# Reading a Designed Interface on an ASCH Domain-Containing Protein

## The surface being covered

The binder covers a mixed surface on the target, an ASCH domain-containing protein known from metagenomic sequences. Part of it is greasy and aromatic, with phenylalanines, tryptophans and leucines lying largely on strands. Beside this lies a strongly basic region, where several arginines sit close together near the start of the chain and in nearby loops. The structures and the verdicts in this walk-through were all computed, and nothing here was measured in a laboratory.

Target sequence: MRIIGFSKKWEKFNNVEFTTFRFPRKDRDWSADEEVQVVLKPRSKEREPLGVARIIHKETLAIRDISKYEAVLDGFANCLDMWLWLGKPKQDKLINKLTLRWLF

Starting binder sequence: NILALFSPTAREQLGRNFEHLAAEQQPSSPAARQQLLRRFLARALVLLEPPEDDDVEGEPDTPETRERRRRAHREAQAAWLRRLQQ

Modelled complex:
Amino acid sequence: MRIIGFSKKWEKFNNVEFTTFRFPRKDRDWSADEEVQVVLKPRSKEREPLGVARIIHKETLAIRDISKYEAVLDGFANCLDMWLWLGKPKQDKLINKLTLRWLF
Amino acid sequence: NILALFSPTAREQLGRNFEHLAAEQQPSSPAARQQLLRRFLARALVLLEPPEDDDVEGEPDTPETRERRRRAHREAQAAWLRRLQQ
């Protein structure tokens, strides 16, 4: 089972469904209907597996096409904060918007 | 108790996830709810398995980040094996 890692505990985890934005991977990209572990700090000794979720939707879009609504639902005050969090990607760079639903 | 195998943060999230499941399934009795809980916790044991592959927020797809993921995977597997030997 693959891991979708988070660096902090987000308030969106309280919802049954929540989003995360992940850059496409050439080695093994994410797919709809995949079951994944949700893990805090997956690369440290302090790692905390939180649960299992299903990727119920995957949308690939350019950074410039991320709406304020989507950024707020993802846990940011605005698109600028999200852009800084993502490492200031170019506006035409593609990113996967993954929608997760908790299973257990 | 299976919950003793999880961190306090993980227990809180498992509790919320069970409440979401129970609200959706609407078990008809306390016994049915308890059975749902037992099945739920049994499935949650997968969270104790060794990691396969990971991704972190904001991480671009580069040769360097792929190697970092491979190293992190090897280190996590080694740590898991050490726990089994204790």

The starting binder was a small protein of three helices, and it divided the surface between them. Its first helix ran over the target's Phe13, Leu50 and Trp102, and its second packed against Phe104. The long loop between helices two and three, rich in acidic residues, lay along the target's arginines. The third helix added contacts near Asp27 and Arg43. Each design below changed one or two binder residues of the best design so far.

## The acidic loop and the edge of the third helix

The first design carried Asp55Tyr + Glu57Leu, both in the loop. Asp55 had formed salt bridges with the target's Arg22 and Arg25, hydrogen-bonded to Trp30, and paired backbone to backbone with Ile3 and Gly5. Glu57 had packed on Phe6, Trp10 and Trp85 and hydrogen-bonded to Ser7 and Trp10. The variant behaved, in prediction, as a compromised binder, so the starting design stayed the best. Neither Tyr55 nor Leu57 kept a steady contact with the target. A likely reason is that both replacements gave up a negative charge beside a basic surface, though the pair cannot show which loss mattered more.

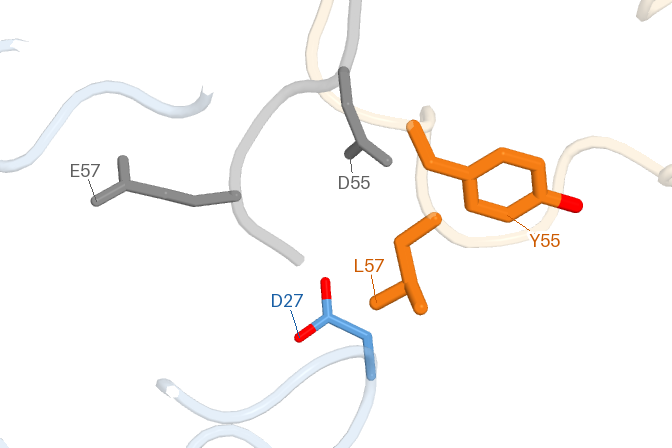
Asp55Tyr + Glu57Leu, with the old side chains in gray, the new ones in orange and the target's Asp27 in blue; the old binder is laid onto the new pose. Each close-up shows one of several predicted models, with close polar atoms joined by dashes; a bond that most other predictions lack is treated as absent in the text.

The next design combined Pro60Asn, in the loop, with Ala72Ser, on the third helix. Pro60 had only grazed the target's Phe23, while Ala72 had packed on Arg43. With these mutations, the binder was predicted to bind the target about as before, and they were not kept. Asn60 now packed on Phe23 and hydrogen-bonded to Lys93, and Ser72 still rested on Arg43. Elsewhere, binder Asp53 lost its salt bridge with Arg2, and Asp54 lost a backbone hydrogen bond to Arg25. The gains and losses may simply have offset each other.

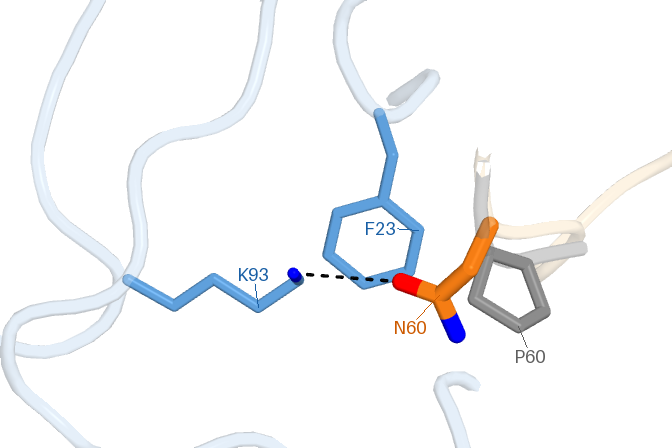
Pro60Asn beside the target's Phe23 and Lys93.

Glu57Lys came next, reversing the charge at the loop position that had packed among Phe6, Trp10 and Trp85 and hydrogen-bonded to Ser7 and Trp10. The change seemed to hurt predicted binding, and the best design so far was unchanged. Lys57 found no steady partner on the target. Binder Asp53 also lost its salt bridge with Arg2, and Asp54 lost its packing and salt bridge with Arg43. The likeliest cause is that lysine could not replace the hydrogen bonds made by the glutamate.

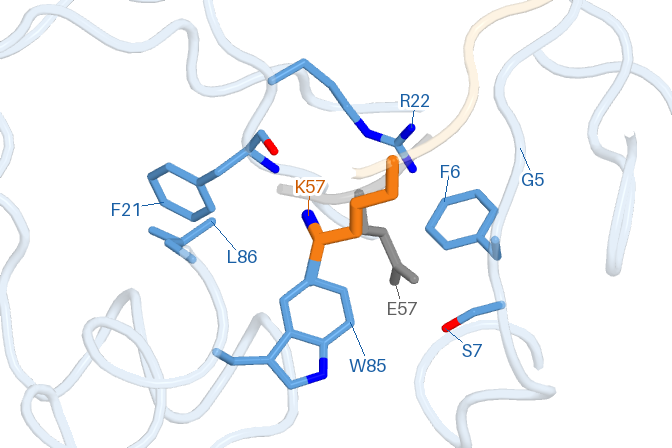
Glu57Lys near the target's Phe6, Ser7, Arg22 and Trp85.

Glu52Ser + Glu57Asp again changed two loop residues. Glu52 had hydrogen-bonded to the backbone of the target's Met1, packed on that residue and formed a salt bridge with Arg28. Glu57 had its contacts with Phe6, Ser7, Trp10 and Trp85. This variant was also modelled as a compromised binder and was set aside. Ser52 kept only the hydrogen bond to Met1. Asp57 kept its hydrogen bonds to Ser7 and Trp10 and gained a backbone pairing with Gly5, but no longer packed on Trp10. The missing charge opposite Arg28 may have contributed, yet the shortened residue 57 could have done so too.

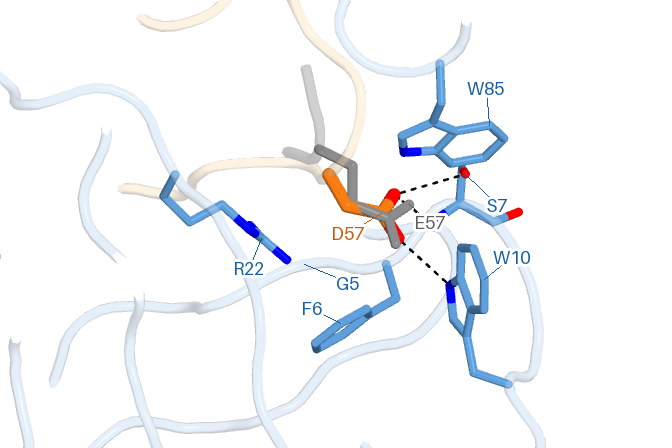
Glu57Asp near the target's Gly5, Phe6, Ser7, Trp10 and Trp85.

Glu52Asp tested a smaller step at the same loop position, keeping the acid but shortening the side chain. The old residue was the same Glu52, bound to Met1 and Arg28. With this mutation, the binder may well bind the target more avidly, according to the prediction, and it became the best design so far. Asp52 kept every contact of the glutamate and also packed on the target's Arg2, while neighboring Asp53 now packed on Arg28. The shorter acid probably suits this basic corner because it keeps the charge in a more compact side chain.

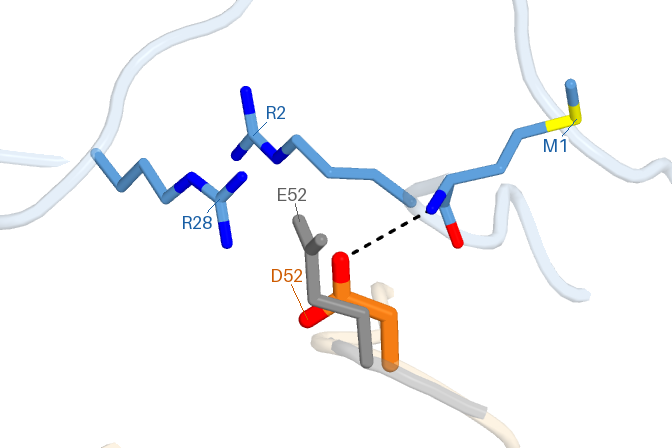
Glu52Asp beside the target's Met1, Arg2 and Arg28.

## The first helix, and the loop again

Gln13Tyr moved attention to the first helix. Binder Gln13 had hydrogen-bonded to the backbone of the target's Phe13 and packed on Phe13, Leu50 and Trp102. The change seemed to hurt predicted binding, and Gln13 was retained. Tyr13 still packed on those three residues and reached Lys9 as well, but the hydrogen bond was gone. Nearby, Ala10 lost its packing on Leu50 and Asn17 its hydrogen bond to the backbone of Phe104. The larger ring may have disturbed its neighbors, so that extra packing did not pay for what was lost.

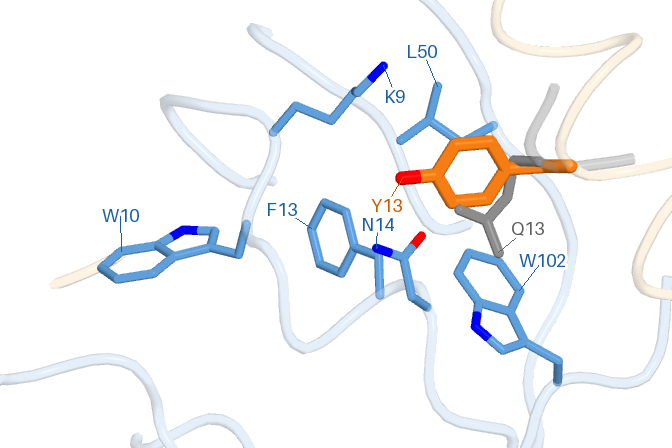
Gln13Tyr among the target's Lys9, Phe13, Leu50 and Trp102.

Glu57Ile returned to the loop, putting a purely greasy side chain where the glutamate had both packed on aromatic residues and hydrogen-bonded to Ser7 and Trp10. The variant behaved as a badly compromised binder in the prediction, far below the best design so far, which stood. Ile57 did pack on the target's Phe6, Trp85 and Arg22, but it made none of the old hydrogen bonds. This suggests that packing alone is not enough here, and that the polar half of glutamate's role matters.

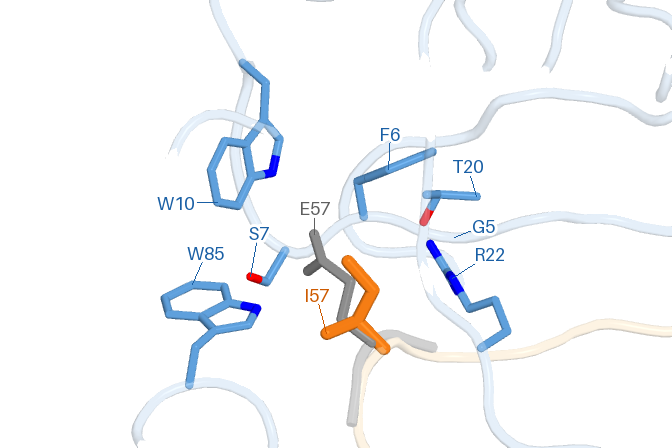
Glu57Ile near the target's Phe6, Ser7, Trp10, Arg22 and Trp85.

Asn1Ser + Leu14Met joined a change at the binder's first residue to one on the first helix. Asn1 had made no steady contact, and Leu14 had only brushed the target's Leu50 and Phe104. With both mutations, the binder was expected to bind the target more avidly, and the pair was carried forward. Yet Ser1 still touched nothing steadily, and Met14 only skimmed Leu50. Elsewhere, Val46 began to pack on Met1, while Gln13 lost its packing on Leu50. These contacts do not explain the gain, and neither mutation can claim it alone.

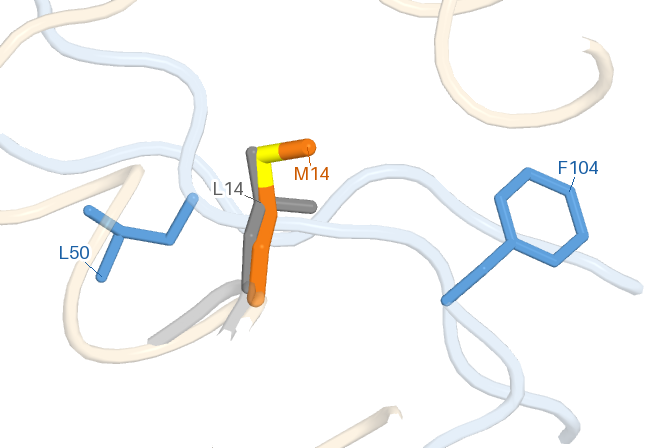
Leu14Met near the target's Leu50 and Phe104.

Glu12Lys + Asp55Lys reversed two charges, one on the first helix and one in the loop. Glu12 had formed a salt bridge with the target's Lys9. Asp55, in the best design so far, paired with the backbones of Ile3 and Gly5 and both packed on and hydrogen-bonded to Trp30. The change seemed to hurt predicted binding severely, and it was dropped. The whole binder shifted on the target. Lys12 had no steady contact, and Lys55 found a salt bridge with Asp27 but sat close to the like-charged Arg25. Placing positive charges against a basic surface is a reasonable explanation, although the two effects cannot be separated.

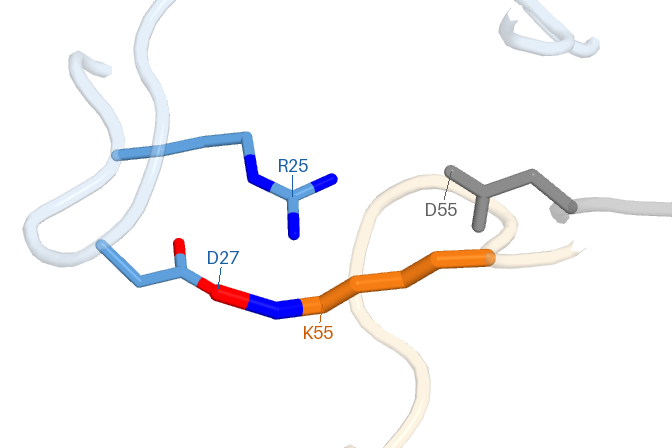
Asp55Lys beside the target's Arg25 and Asp27, with the old binder laid onto the new pose.

## The second helix, and the loop at Glu57

Ala44Val enlarged a small residue on the second helix. Ala44 had only just reached the target's Phe104. The variant behaved as an improved binder in the prediction and became the best design so far. Val44 now packed on Phe104, and Gln13 recovered its packing on Leu50, although Val46 lost Met1 and Leu47 lost Val52. The likely benefit is extra greasy surface against an aromatic ring.

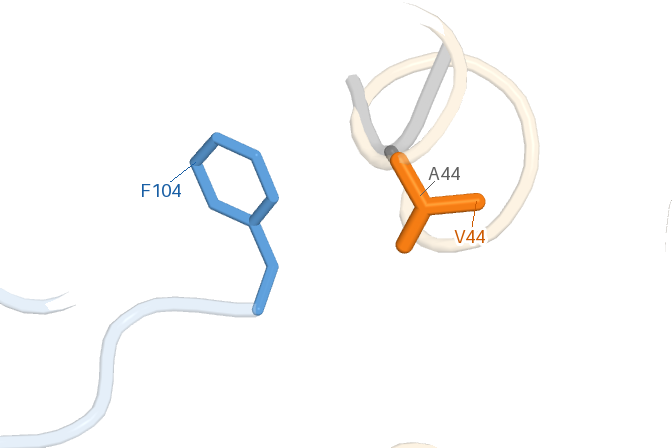
Ala44Val against the target's Phe104.

Glu57Arg put a long, positively charged side chain at the loop position that had held Ser7, Trp10, Phe6 and Trp85 together. With this mutation, the binder may well bind the target much less avidly, by the model's account, and the glutamate stayed. Arg57 packed only on Trp85. Binder Asp53 exchanged its salt bridge with Arg2 for mere packing, while Asp55 gained a salt bridge with Arg22. As with lysine, the hydrogen bonds to Ser7 and Trp10 vanished, which probably accounts for part of the loss.

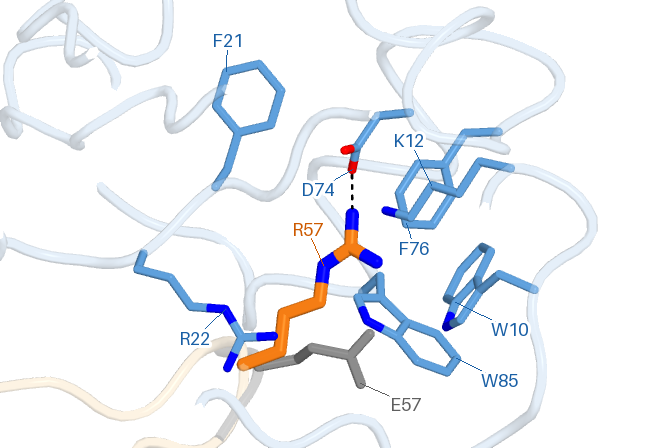
Glu57Arg near the target's Trp10, Arg22 and Trp85.

Arg39Gln altered a residue of the second helix that had no steady contact with the target. The change seemed to do nothing to predicted binding, and it was not carried forward. Gln39 made no steady contact either, so a neutral result is what one would expect.

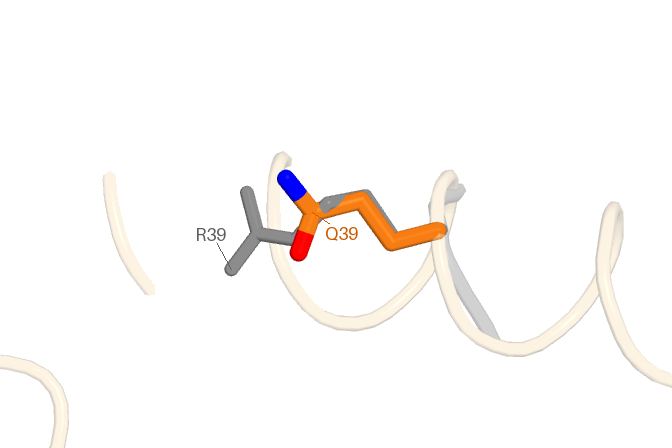
Arg39Gln on the second helix, with no target residue close enough to be drawn.

## The loop and its neighboring helices

Asp52Asn + Arg69His changed the loop and the third helix together. Asp52 had hydrogen-bonded to the backbone of Met1, packed on Met1 and Arg2 and formed a salt bridge with Arg28. Binder Arg69 had packed on the target's Arg25 and formed a salt bridge with Asp27. The variant behaved as a far weaker binder in the prediction, and the best design so far held its place. Asn52 merely skimmed Met1 and Arg28, and His69 packed on Arg43 instead. Both salt bridges were gone, which fits the drop, but the share of each mutation is unknown.

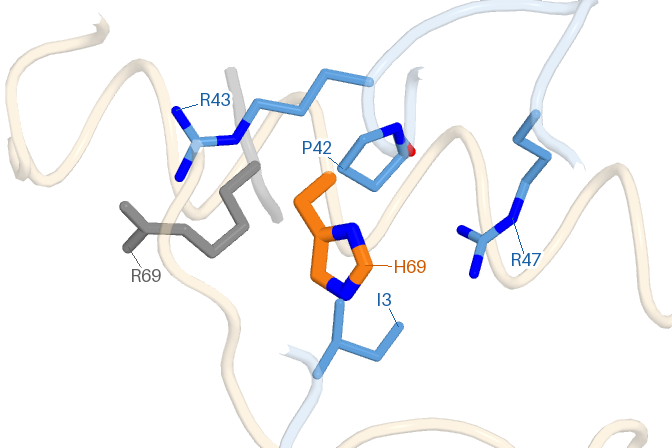
Arg69His near the target's Pro42, Arg43 and Arg47, with the old binder laid onto the new pose.

Val46Ile + Ala72Gly added bulk on the second helix and removed it on the third. Val46 had packed on Phe104, and Ala72 on the target's Arg43. With these mutations, the binder was predicted to bind the target much less avidly, and neither was kept. Ile46 packed on both Met1 and Phe104, but Val44 lost its own packing on Phe104, and Gly72 touched nothing steadily. The larger isoleucine may have crowded Val44 away from the ring, though these small shifts hardly account for so large a fall.

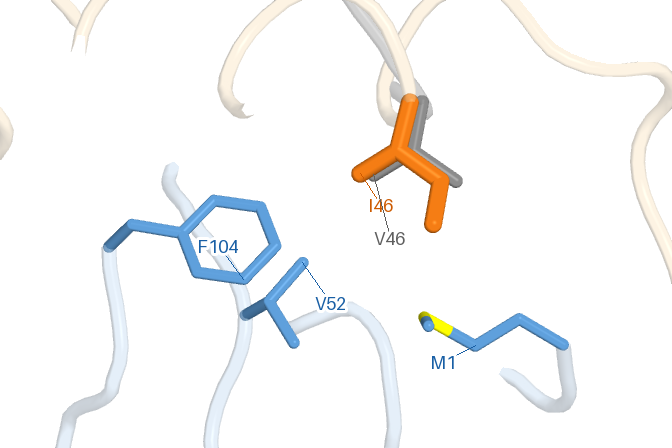
Val46Ile near the target's Met1, Val52 and Phe104.

Glu59Trp replaced a loop acid that had formed a salt bridge with the target's Arg43. The change seemed to hurt predicted binding badly, and Glu59 remained. Trp59 still packed on Arg43, but without a charge to pair with it. Farther along the loop, Asp52 lost its hydrogen bond to the backbone of Met1, and Asp53 its packing on Arg28. The bulky ring may have disturbed the loop as well as removing the charge.

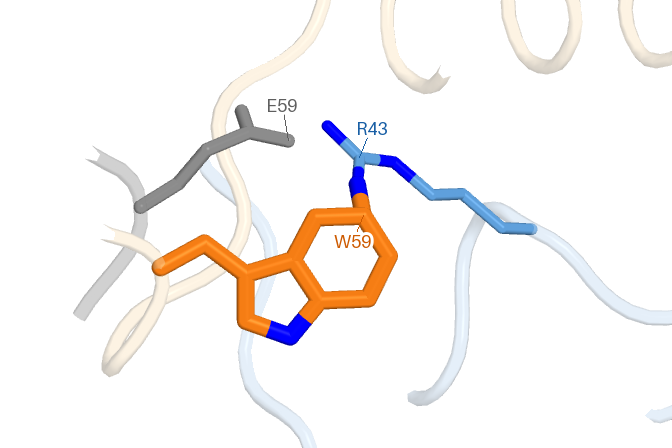
Glu59Trp beside the target's Arg43.

Asp53Pro + Asp55Asn struck the center of the loop. Asp53 had formed salt bridges with Arg2 and Arg25 and paired with the backbone of Ile3, while Asp55 had paired with the backbones of Ile3 and Gly5 and engaged Trp30. The variant behaved as a severely compromised binder in the prediction and was not adopted. The binder's pose shifted, Pro53 made no steady contact, and Asn55 moved to Met1 and Arg2. Two negative charges had left a basic site at once, a plausible cause that cannot be divided between them.

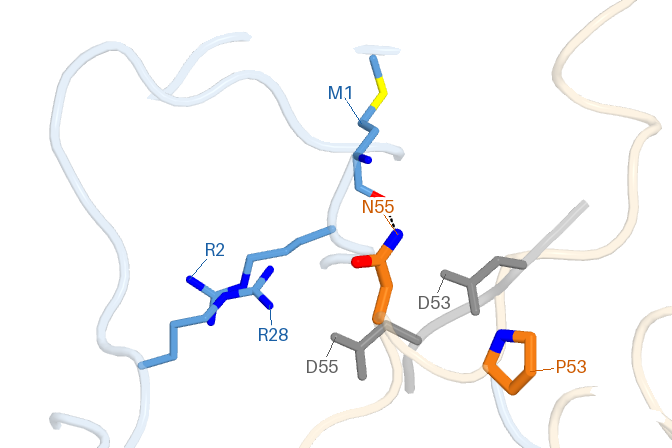
Asp53Pro + Asp55Asn near the target's Met1, Arg2 and Arg28, with the old binder laid onto the new pose.

The best design overall was therefore the one that gained Ala44Val, which also carried Glu52Asp, Asn1Ser and Leu14Met. It was predicted to be far better than the starting binder.

Final binder sequence: SILALFSPTAREQMGRNFEHLAAEQQPSSPAARQQLLRRFLARVLVLLEPPDDDDVEGEPDTPETRERRRRAHREAQAAWLRRLQQ

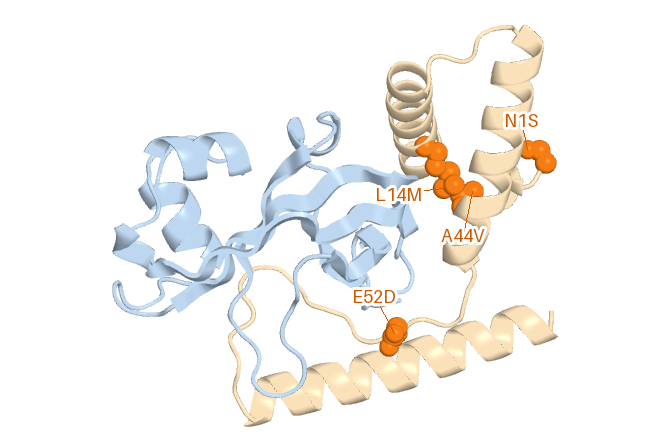
The whole final complex, with the target in pale blue, the binder in pale orange and the side chains that differ from the start shown as orange spheres.

## What this target wants from a binder

The predictions favor an acidic loop against the target's arginines. Position 52 does best with aspartate, which outranked glutamate in a direct comparison. Serine and asparagine there appeared only in losing pairs. Aspartates at 53 and 55 look valuable for the same basic region, but their replacements were always tested alongside other mutations. Glutamate at 59 is favored over tryptophan, opposite Arg43.

Position 57 gives the clearest lesson. It needs a side chain that can both pack among aromatic residues and hydrogen-bond to Ser7 and Trp10. Lysine, isoleucine and arginine each failed on their own in the predictions, and leucine and aspartate sat in losing pairs.

On the helices, the predictions favor a modest greasy residue at 44 against Phe104, and glutamine rather than tyrosine at 13. Positions without steady contacts, such as 39, can tolerate change. Above all, avoid adding positive charge to the acidic loop, giving up its hydrogen bonds for grease, or assuming that more bulk means a better fit.